# Reading a nanobody's edits against the helical face of a DnaJ domain

The target is a bacterial DnaJ domain-containing protein. J domains are best known as partners of Hsp70 chaperones. The site is mostly helix, and it poses a mixed problem: a small greasy patch of alanine, valine and isoleucine is ringed by many acidic side chains, with an arginine among them. A binder must fill the patch, answer the acids and avoid clashing with the lone positive charge. The binder here is a nanobody, numbered sequentially along the chain shown.

Nothing here was measured at the bench: the structures are computed, and each effect is called from how a structure prediction model scores the interface.

Target sequence: MEFEDLREALDVFSLTGKASLQEIKARHRALVKRHHPDAGGSENDRIREINAAYQILLAYCRDYRFSFSREEFLEQRPEERLRQQFAQDPIWGG

Starting nanobody: DVQLVESGGGLVQPGGSLRLSCAYSGSSYTRIAMDWYRQAPGKERELVAGIFFFRGSDADSTNYADSVKGRFTISRDSAKNTVYLQMNSLKPEDTAVYYCNAKLYSKYDRYEYWGQGTQVTVSS

Computed backbone of the complex, before any changes:
Amino acid sequence: MEFEDLREALDVFSLTGKASLQEIKARHRALVKRHHPDAGGSENDRIREINAAYQILLAYCRDYRFSFSREEFLEQRPEERLRQQFAQDPIWGG
Amino acid sequence: DVQLVESGGGLVQPGGSLRLSCAYSGSSYTRIAMDWYRQAPGKERELVAGIFFFRGSDADSTNYADSVKGRFTISRDSAKNTVYLQMNSLKPEDTAVYYCNAKLYSKYDRYEYWGQGTQVTVSS
């Protein structure tokens, strides 16, 4: 997989920021529903493009090397970052 | 600037097999649809099988006409820049000129190219 493939697949999905795997799957379902052949005819080039792009995104996610640092964990959990910030703040700490 | 070179056609008995090849060159595009169409005398050209892929990826999206599902398989070899149509359990109704079609997509443009065609004849 080259970066241009990933970038092109993100463009097909209109993804511009961070996204979870669940969000990617939901977007795939929505795109397939919108371009379903039953909705408008026999042409399905768009469905093929959507499905190929989806497989690229899934492959990227499958091989993603997660960081298990405290910093990354809190980056993914803004509410937990806020809770720990208040716990360390003398005014709001408990 | 894109060239499509078809091969693998010929005469075969009913129930036999053929493998068509379509070699492509000259493309730098990332989003690629490679399709096989066929046209029998007196009939309209019809889609037989298609494959959509991103050039640097192993991920493919394939589709087939109902009349060939389970008998034909489209695949590609990225190292050889070649798309294949494996045709098994051939019937006289499969007799046609088979054409390779390439569609190359960019964000703003689509280009389409056709091969010259290869004859497939299924006859006893």

In the starting model, binder F54 in CDR2 covers the greasy patch around target A9, A52, A53 and I56. Binder R31 in CDR1 faces target E8, D11 and E49. Each variant below is built on the best design so far, and its edits are kept only if it becomes the new best.

## D35N

Binder D35, in CDR1, forms a salt bridge with target R48 but also sits close to D45, another acid. The edit keeps the shape and removes the charge.

The modelled interface improves, and N35 is carried forward. N35 hydrogen-bonds to R48, and binder Y105 now rests against D45. The likely reason is relief of the repulsion between two acids, which seems to outweigh the lost salt bridge.

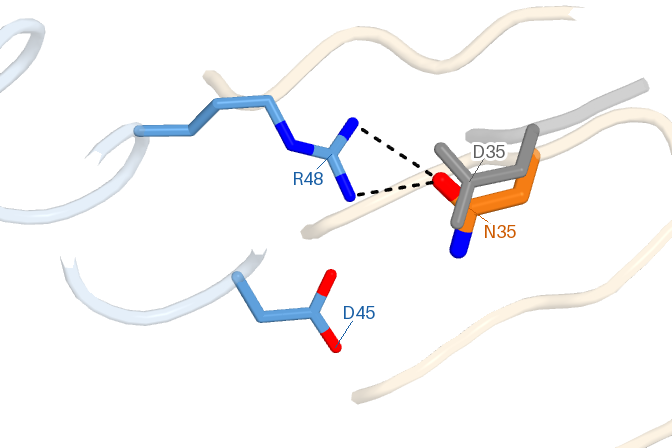
D35N, with the old side chain in gray, the new one in orange and target residues D45 and R48 in blue. In every panel, a dashed line is a polar contact in that particular model; the text goes by what most predictions agree on, which may be fewer bonds.

## K107H

Binder K107, in CDR3, makes only slight contact with target D11. Histidine is shorter and mostly uncharged at neutral pH.

Predicted binding is reduced, so K107 stays. H107 grazes D11 much as lysine did. Weaker attraction to the acid may contribute, though the contacts themselves show little difference.

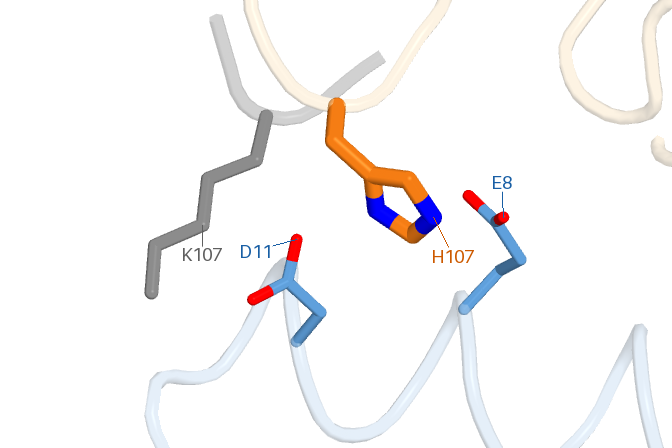
K107H beside target residues E8 and D11.

## G50E

Binder G50, in CDR2, has no side chain and just reaches target R48. Glutamate brings both bulk and a negative charge.

The edit is predicted to be severely damaging and is dropped. The model no longer places the binder with confidence, so no new contacts can be read. An acid near R48 might look attractive on charge alone; perhaps there is too little room for a side chain here.

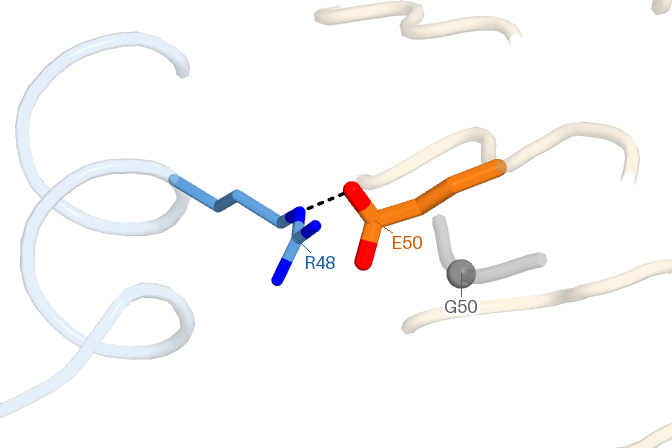
G50E beside target residue R48.

## R31Y

Binder R31, in CDR1, forms salt bridges with target E8, D11 and E49 and lies against V12. Tyrosine offers an aromatic ring in place of the positive charge.

The edit is predicted to destabilize the complex strongly, and R31 is retained. The variant has no reliable placement on the site. Losing the charge that answers three acids is the probable cause.

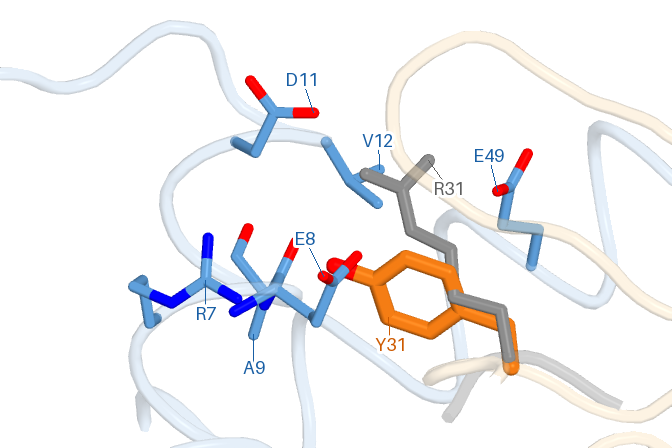
R31Y, laid onto the earlier design's pose, with target residues R7, E8, A9, D11, V12 and E49.

## N35D + G56S + K107R

This variant restores the original aspartate at binder position 35, where N35 hydrogen-bonds to target R48. In CDR2, G56 gives a backbone hydrogen bond to D5 and becomes serine. In CDR3, K107, lightly touching D11, becomes arginine.

The combination is computed to be highly unfavorable, and all three edits are dropped. The binding pose is lost. D35 was present in the starting design, which did have a readable interface, so its return alone probably doesn't explain the whole fall; the other two edits can't be separated.

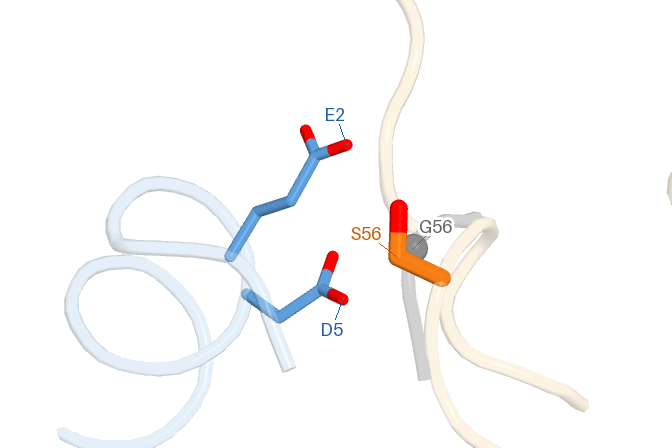
G56S beside target residues E2 and D5.

## N35L + G50Q + F52V

Binder N35 hydrogen-bonds to target R48, G50 just reaches the same arginine, and F52, in CDR2, lies against R48 and E49. The edits put a greasy side chain at 35, a longer polar one at 50 and a smaller greasy one at 52.

The modelled interface deteriorates sharply, and the best design so far stands. No trustworthy arrangement remains to inspect. The variant removes a polar partner and an aromatic surface near R48 while adding bulk at 50, but the share of each is unknown.

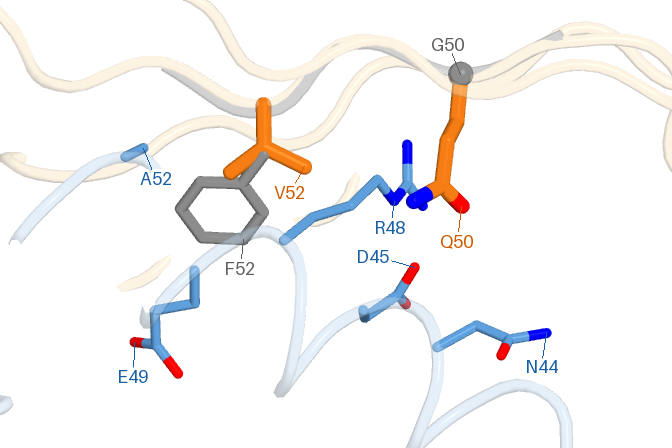
F52V and G50Q, laid onto the earlier design's pose, with target residues N44, D45, R48, E49 and A52.

## F54M + S57K + K107R

Binder F54 covers target A9, A52, A53 and I56 and also touches D5 and E8. S57, also in CDR2, gives a backbone hydrogen bond to D5 and lies against D5 and I56. K107 touches D11 lightly. Methionine, lysine and arginine replace them.

Predicted binding is greatly reduced, and none of the edits is kept. The model can't settle the binder on the site. Extra positive charge near the acids doesn't rescue the variant, and the loss can't be assigned to one edit.

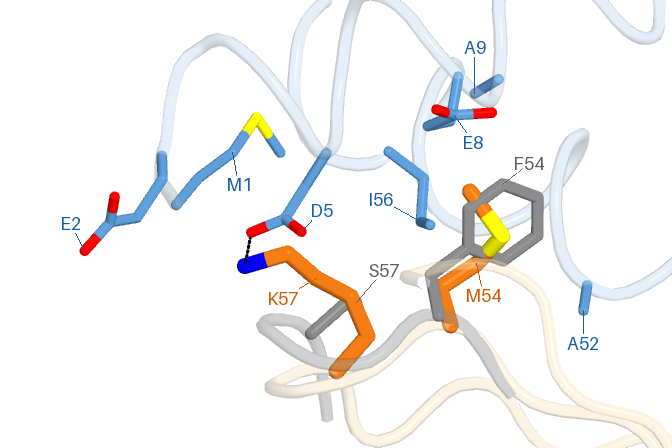
F54M and S57K with target residues M1, E2, D5, E8, A9, A52 and I56.

## S57I

Here binder S57 changes alone. Its backbone hydrogen-bonds to target D5, and its small side chain lies against D5 and I56. Isoleucine is larger and greasy.

The edit is predicted to be highly damaging, so S57 remains. The contacts can't be read with confidence. Isoleucine might have suited I56, but its bulk and lack of polarity probably sit poorly beside D5.

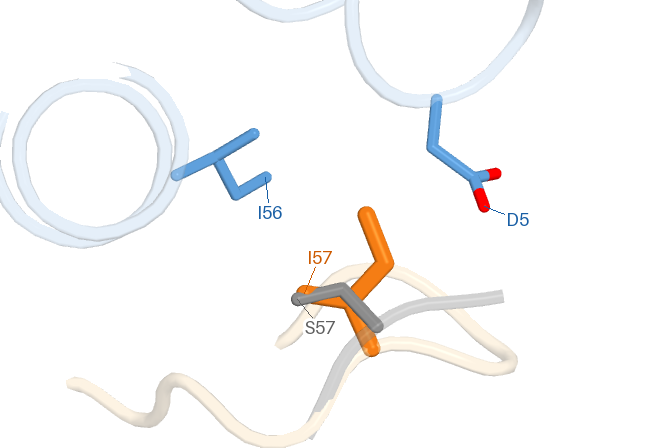
S57I beside target residues D5 and I56.

## F54W

Binder F54 fills the greasy patch formed by target A9, A52, A53 and I56, with D5 and E8 nearby. Tryptophan is also aromatic, but larger.

The complex is predicted to be strongly destabilized, and F54 is kept. The model gives no dependable pose. The larger ring system is probably too big for the space phenylalanine occupies.

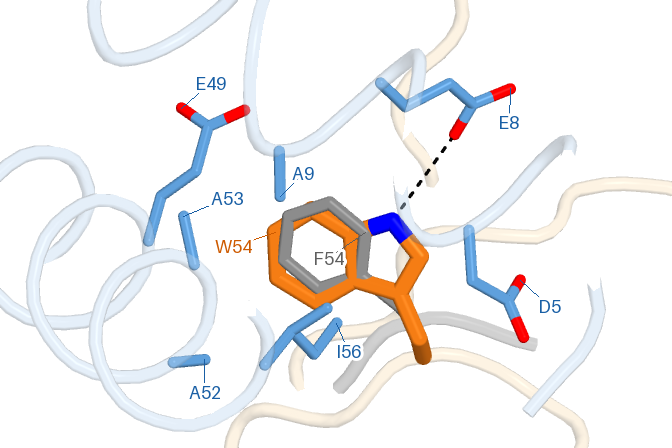
F54W with target residues D5, E8, A9, E49, A52, A53 and I56.

## F54H

At the same binder position, with the same target neighbors, histidine supplies a smaller, polar ring.

The edit is computed to be very unfavorable and goes no further. Again the docked arrangement is lost. A polar ring is likely a poor substitute for phenylalanine against alanines and isoleucine.

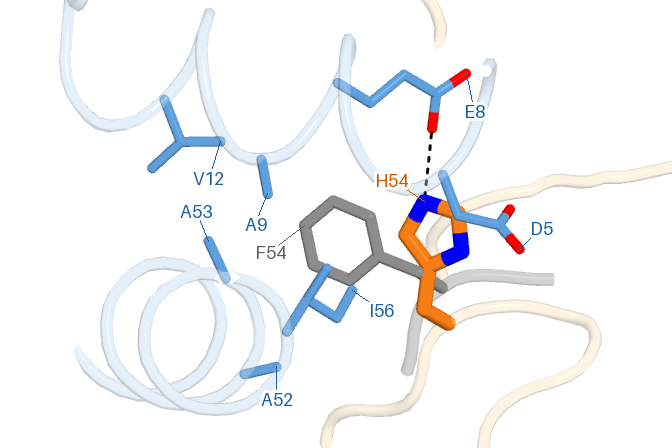
F54H with target residues D5, E8, A9, V12, A52, A53 and I56.

## F54Y

Tyrosine is the closest relative of F54 tried: it keeps the ring that faces target A9, A52, A53 and I56 and adds a hydroxyl.

The modelled interface deteriorates badly, leaving F54 in place. There is no confident set of new contacts. The added hydroxyl may need space or a polar partner that this patch lacks.

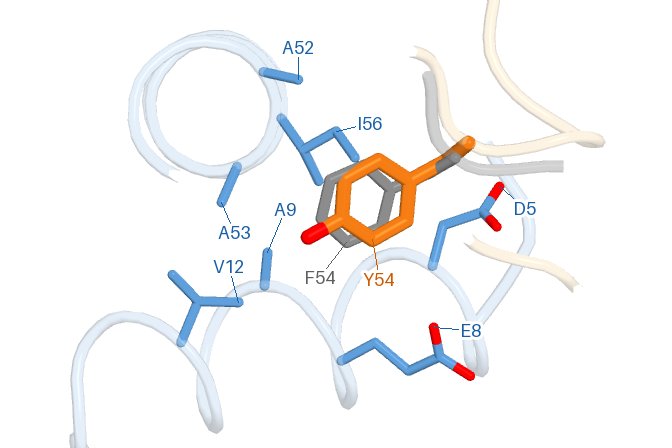
F54Y with target residues D5, E8, A9, V12, A52, A53 and I56.

## R31H

Binder R31 still bridges target E8, D11 and E49 and lies against V12. Histidine is shorter and carries much less positive charge at neutral pH.

Predicted binding drops heavily, and R31 stays. The binder has no well-defined position. As with tyrosine, the likely problem is the loss of a long, fully charged side chain among acids.

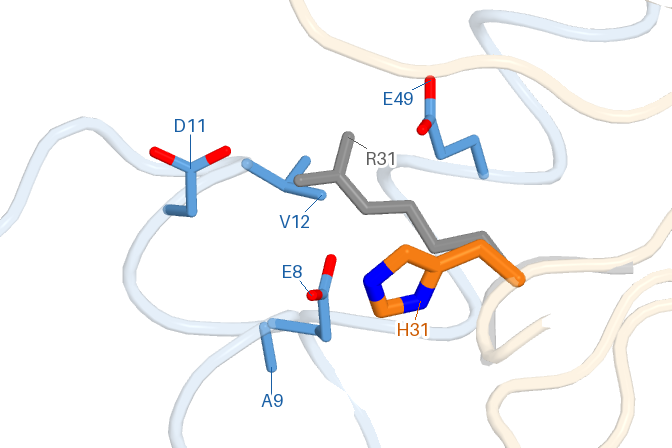
R31H, laid onto the earlier design's pose, with target residues E8, A9, D11, V12 and E49.

## K107L

Binder K107 makes only light contact with target D11. Leucine removes its charge and leaves a greasy side chain.

The edit is predicted to be severely destabilizing and is rejected. The pose is no longer reliable. Leucine can't answer D11's charge, but so light a contact doesn't fully explain so large a loss.

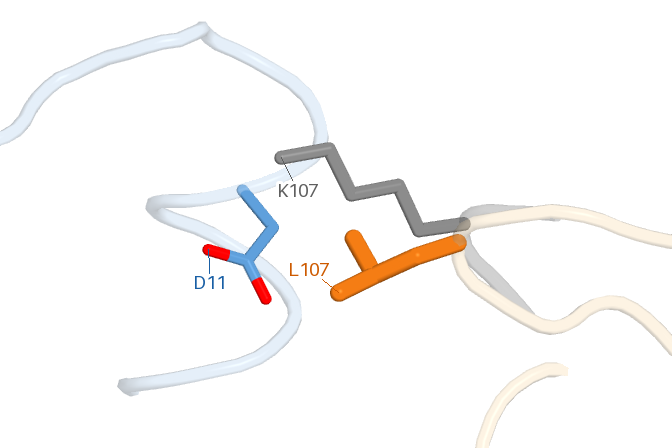
K107L beside target residue D11.

## T30N + R55Y + Y105R

Binder T30, in CDR1, lies against target E4, D5 and E8. R55, in CDR2, comes near D5. Y105, in CDR3, hydrogen-bonds to D45 and rests against it. The edits make position 30 more polar, remove a charge at 55 and add one at 105.

The combination is predicted to be strongly damaging, and all three originals remain. The model finds no firm placement. Arginine at 105 could attract D45 but also repel nearby R48; the individual effects remain unresolved.

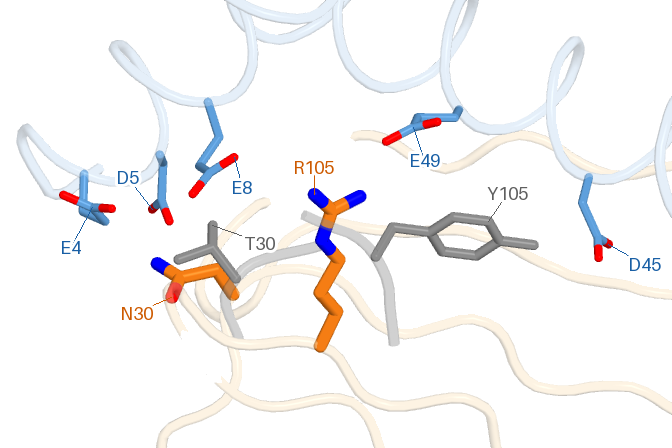
T30N and Y105R with target residues E4, D5, E8, D45 and E49.

## K103R

Binder K103, in CDR3, forms a salt bridge with target D45. Arginine keeps the positive charge on a larger, flatter end group.

The edit is predicted to be advantageous, and R103 joins N35 in the best design so far. R103 keeps the salt bridge and also lies against G41, though it sits close to the like charge of R48. The added contact probably outweighs that repulsion.

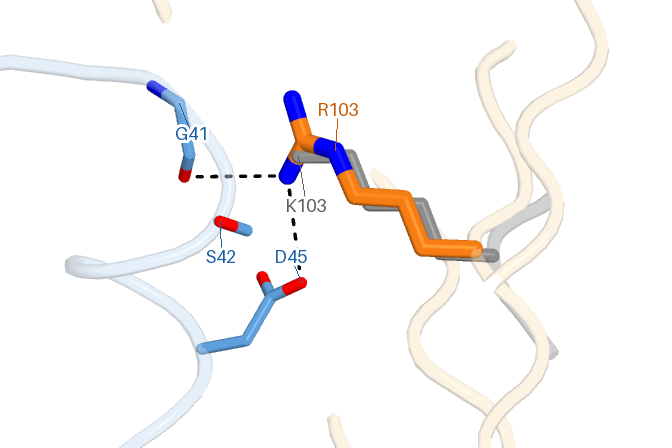
K103R with target residues G41, S42 and D45.

## G56V

Binder G56 offers target D5 a backbone hydrogen bond and has no side chain. Valine adds a compact greasy one.

The modelled interface deteriorates, and G56 is retained. V56 keeps the backbone hydrogen bond and gains contact with E2. A greasy side chain beside acids is a plausible drawback, despite the extra contact.

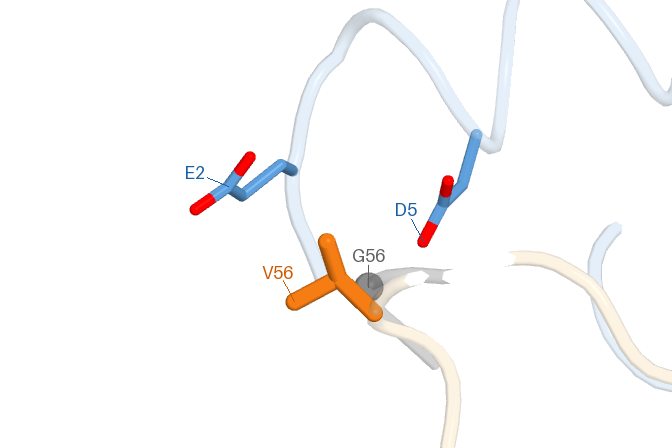
G56V beside target residues E2 and D5.

## T30V + G56Y + K107H

Binder T30 now lies against target E8, G56 gives its backbone hydrogen bond to D5, and K107 forms a salt bridge with D11. The edits bring valine, tyrosine and histidine to these positions.

Predicted binding is improved, and all three edits are carried forward. V30 touches E4, D5 and E8. Y56 lies against E2 and D5, keeps the backbone bond to D5 and adds a backbone-to-backbone one with M1. H107 hydrogen-bonds to D11, and R31 also rests against D11. Broader contact probably helps, but no single edit can take the credit.

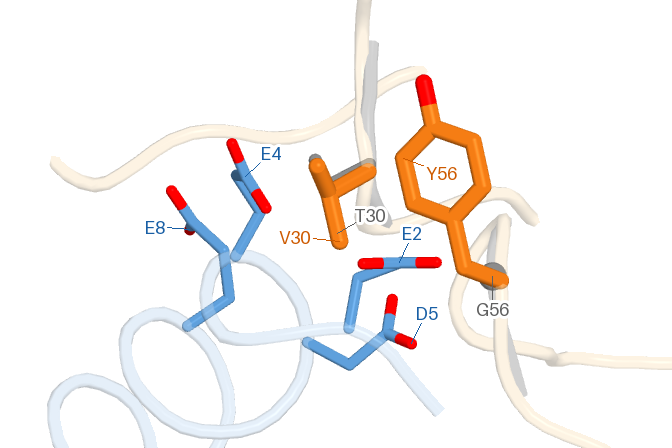
G56Y and T30V with target residues E2, E4, D5 and E8.

## The resulting design

The last variant is the overall best. It combines D35N, K103R, T30V, G56Y and K107H, and is predicted to be far better than the start, although the model's confidence in its interface is only moderate.

Final nanobody: DVQLVESGGGLVQPGGSLRLSCAYSGSSYVRIAMNWYRQAPGKERELVAGIFFFRYSDADSTNYADSVKGRFTISRDSAKNTVYLQMNSLKPEDTAVYYCNARLYSHYDRYEYWGQGTQVTVSS

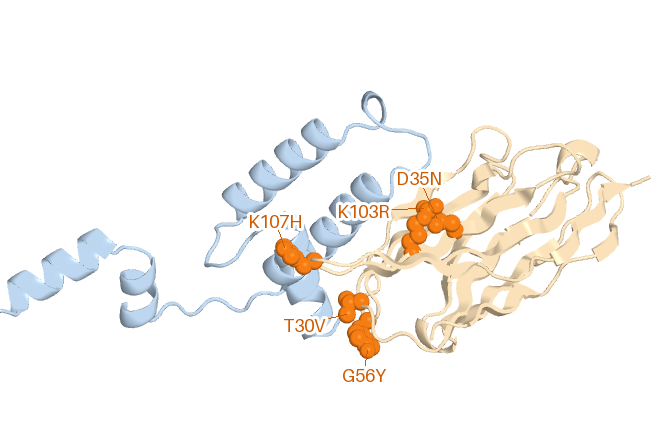
The whole final complex, with the target in pale blue, the binder in pale orange and the side chains that differ from the start as orange spheres.

## What this target wants from a binder

The predictions favor phenylalanine at binder position 54, set against target A9, A52, A53 and I56. Tryptophan, histidine and tyrosine each fail there alone, and methionine fails in a combination. They also favor arginine at 31, facing E8, D11 and E49; neither tyrosine nor histidine replaces it.

Around R48 and D45, a neutral polar side chain at 35 is preferred to an acid, and arginine at 103 to lysine. Y105 is worth keeping, though its replacement was tested only alongside other edits. Position 50 appears to want glycine: glutamate fails alone, glutamine only in company.

Near D5, a small serine at 57 is favored over isoleucine. Position 56 is subtler: valine is unfavorable, while tyrosine appears in the best combination. Position 107 depends on context, since histidine is unfavorable alone early on but accepted later beside other changes; leucine is best avoided. Valine at 30 is promising but never isolated.

In short, the predictions favor a snug aromatic in the greasy patch, positive charge facing the acids, and restraint with bulk where the binder's backbone runs close to the target.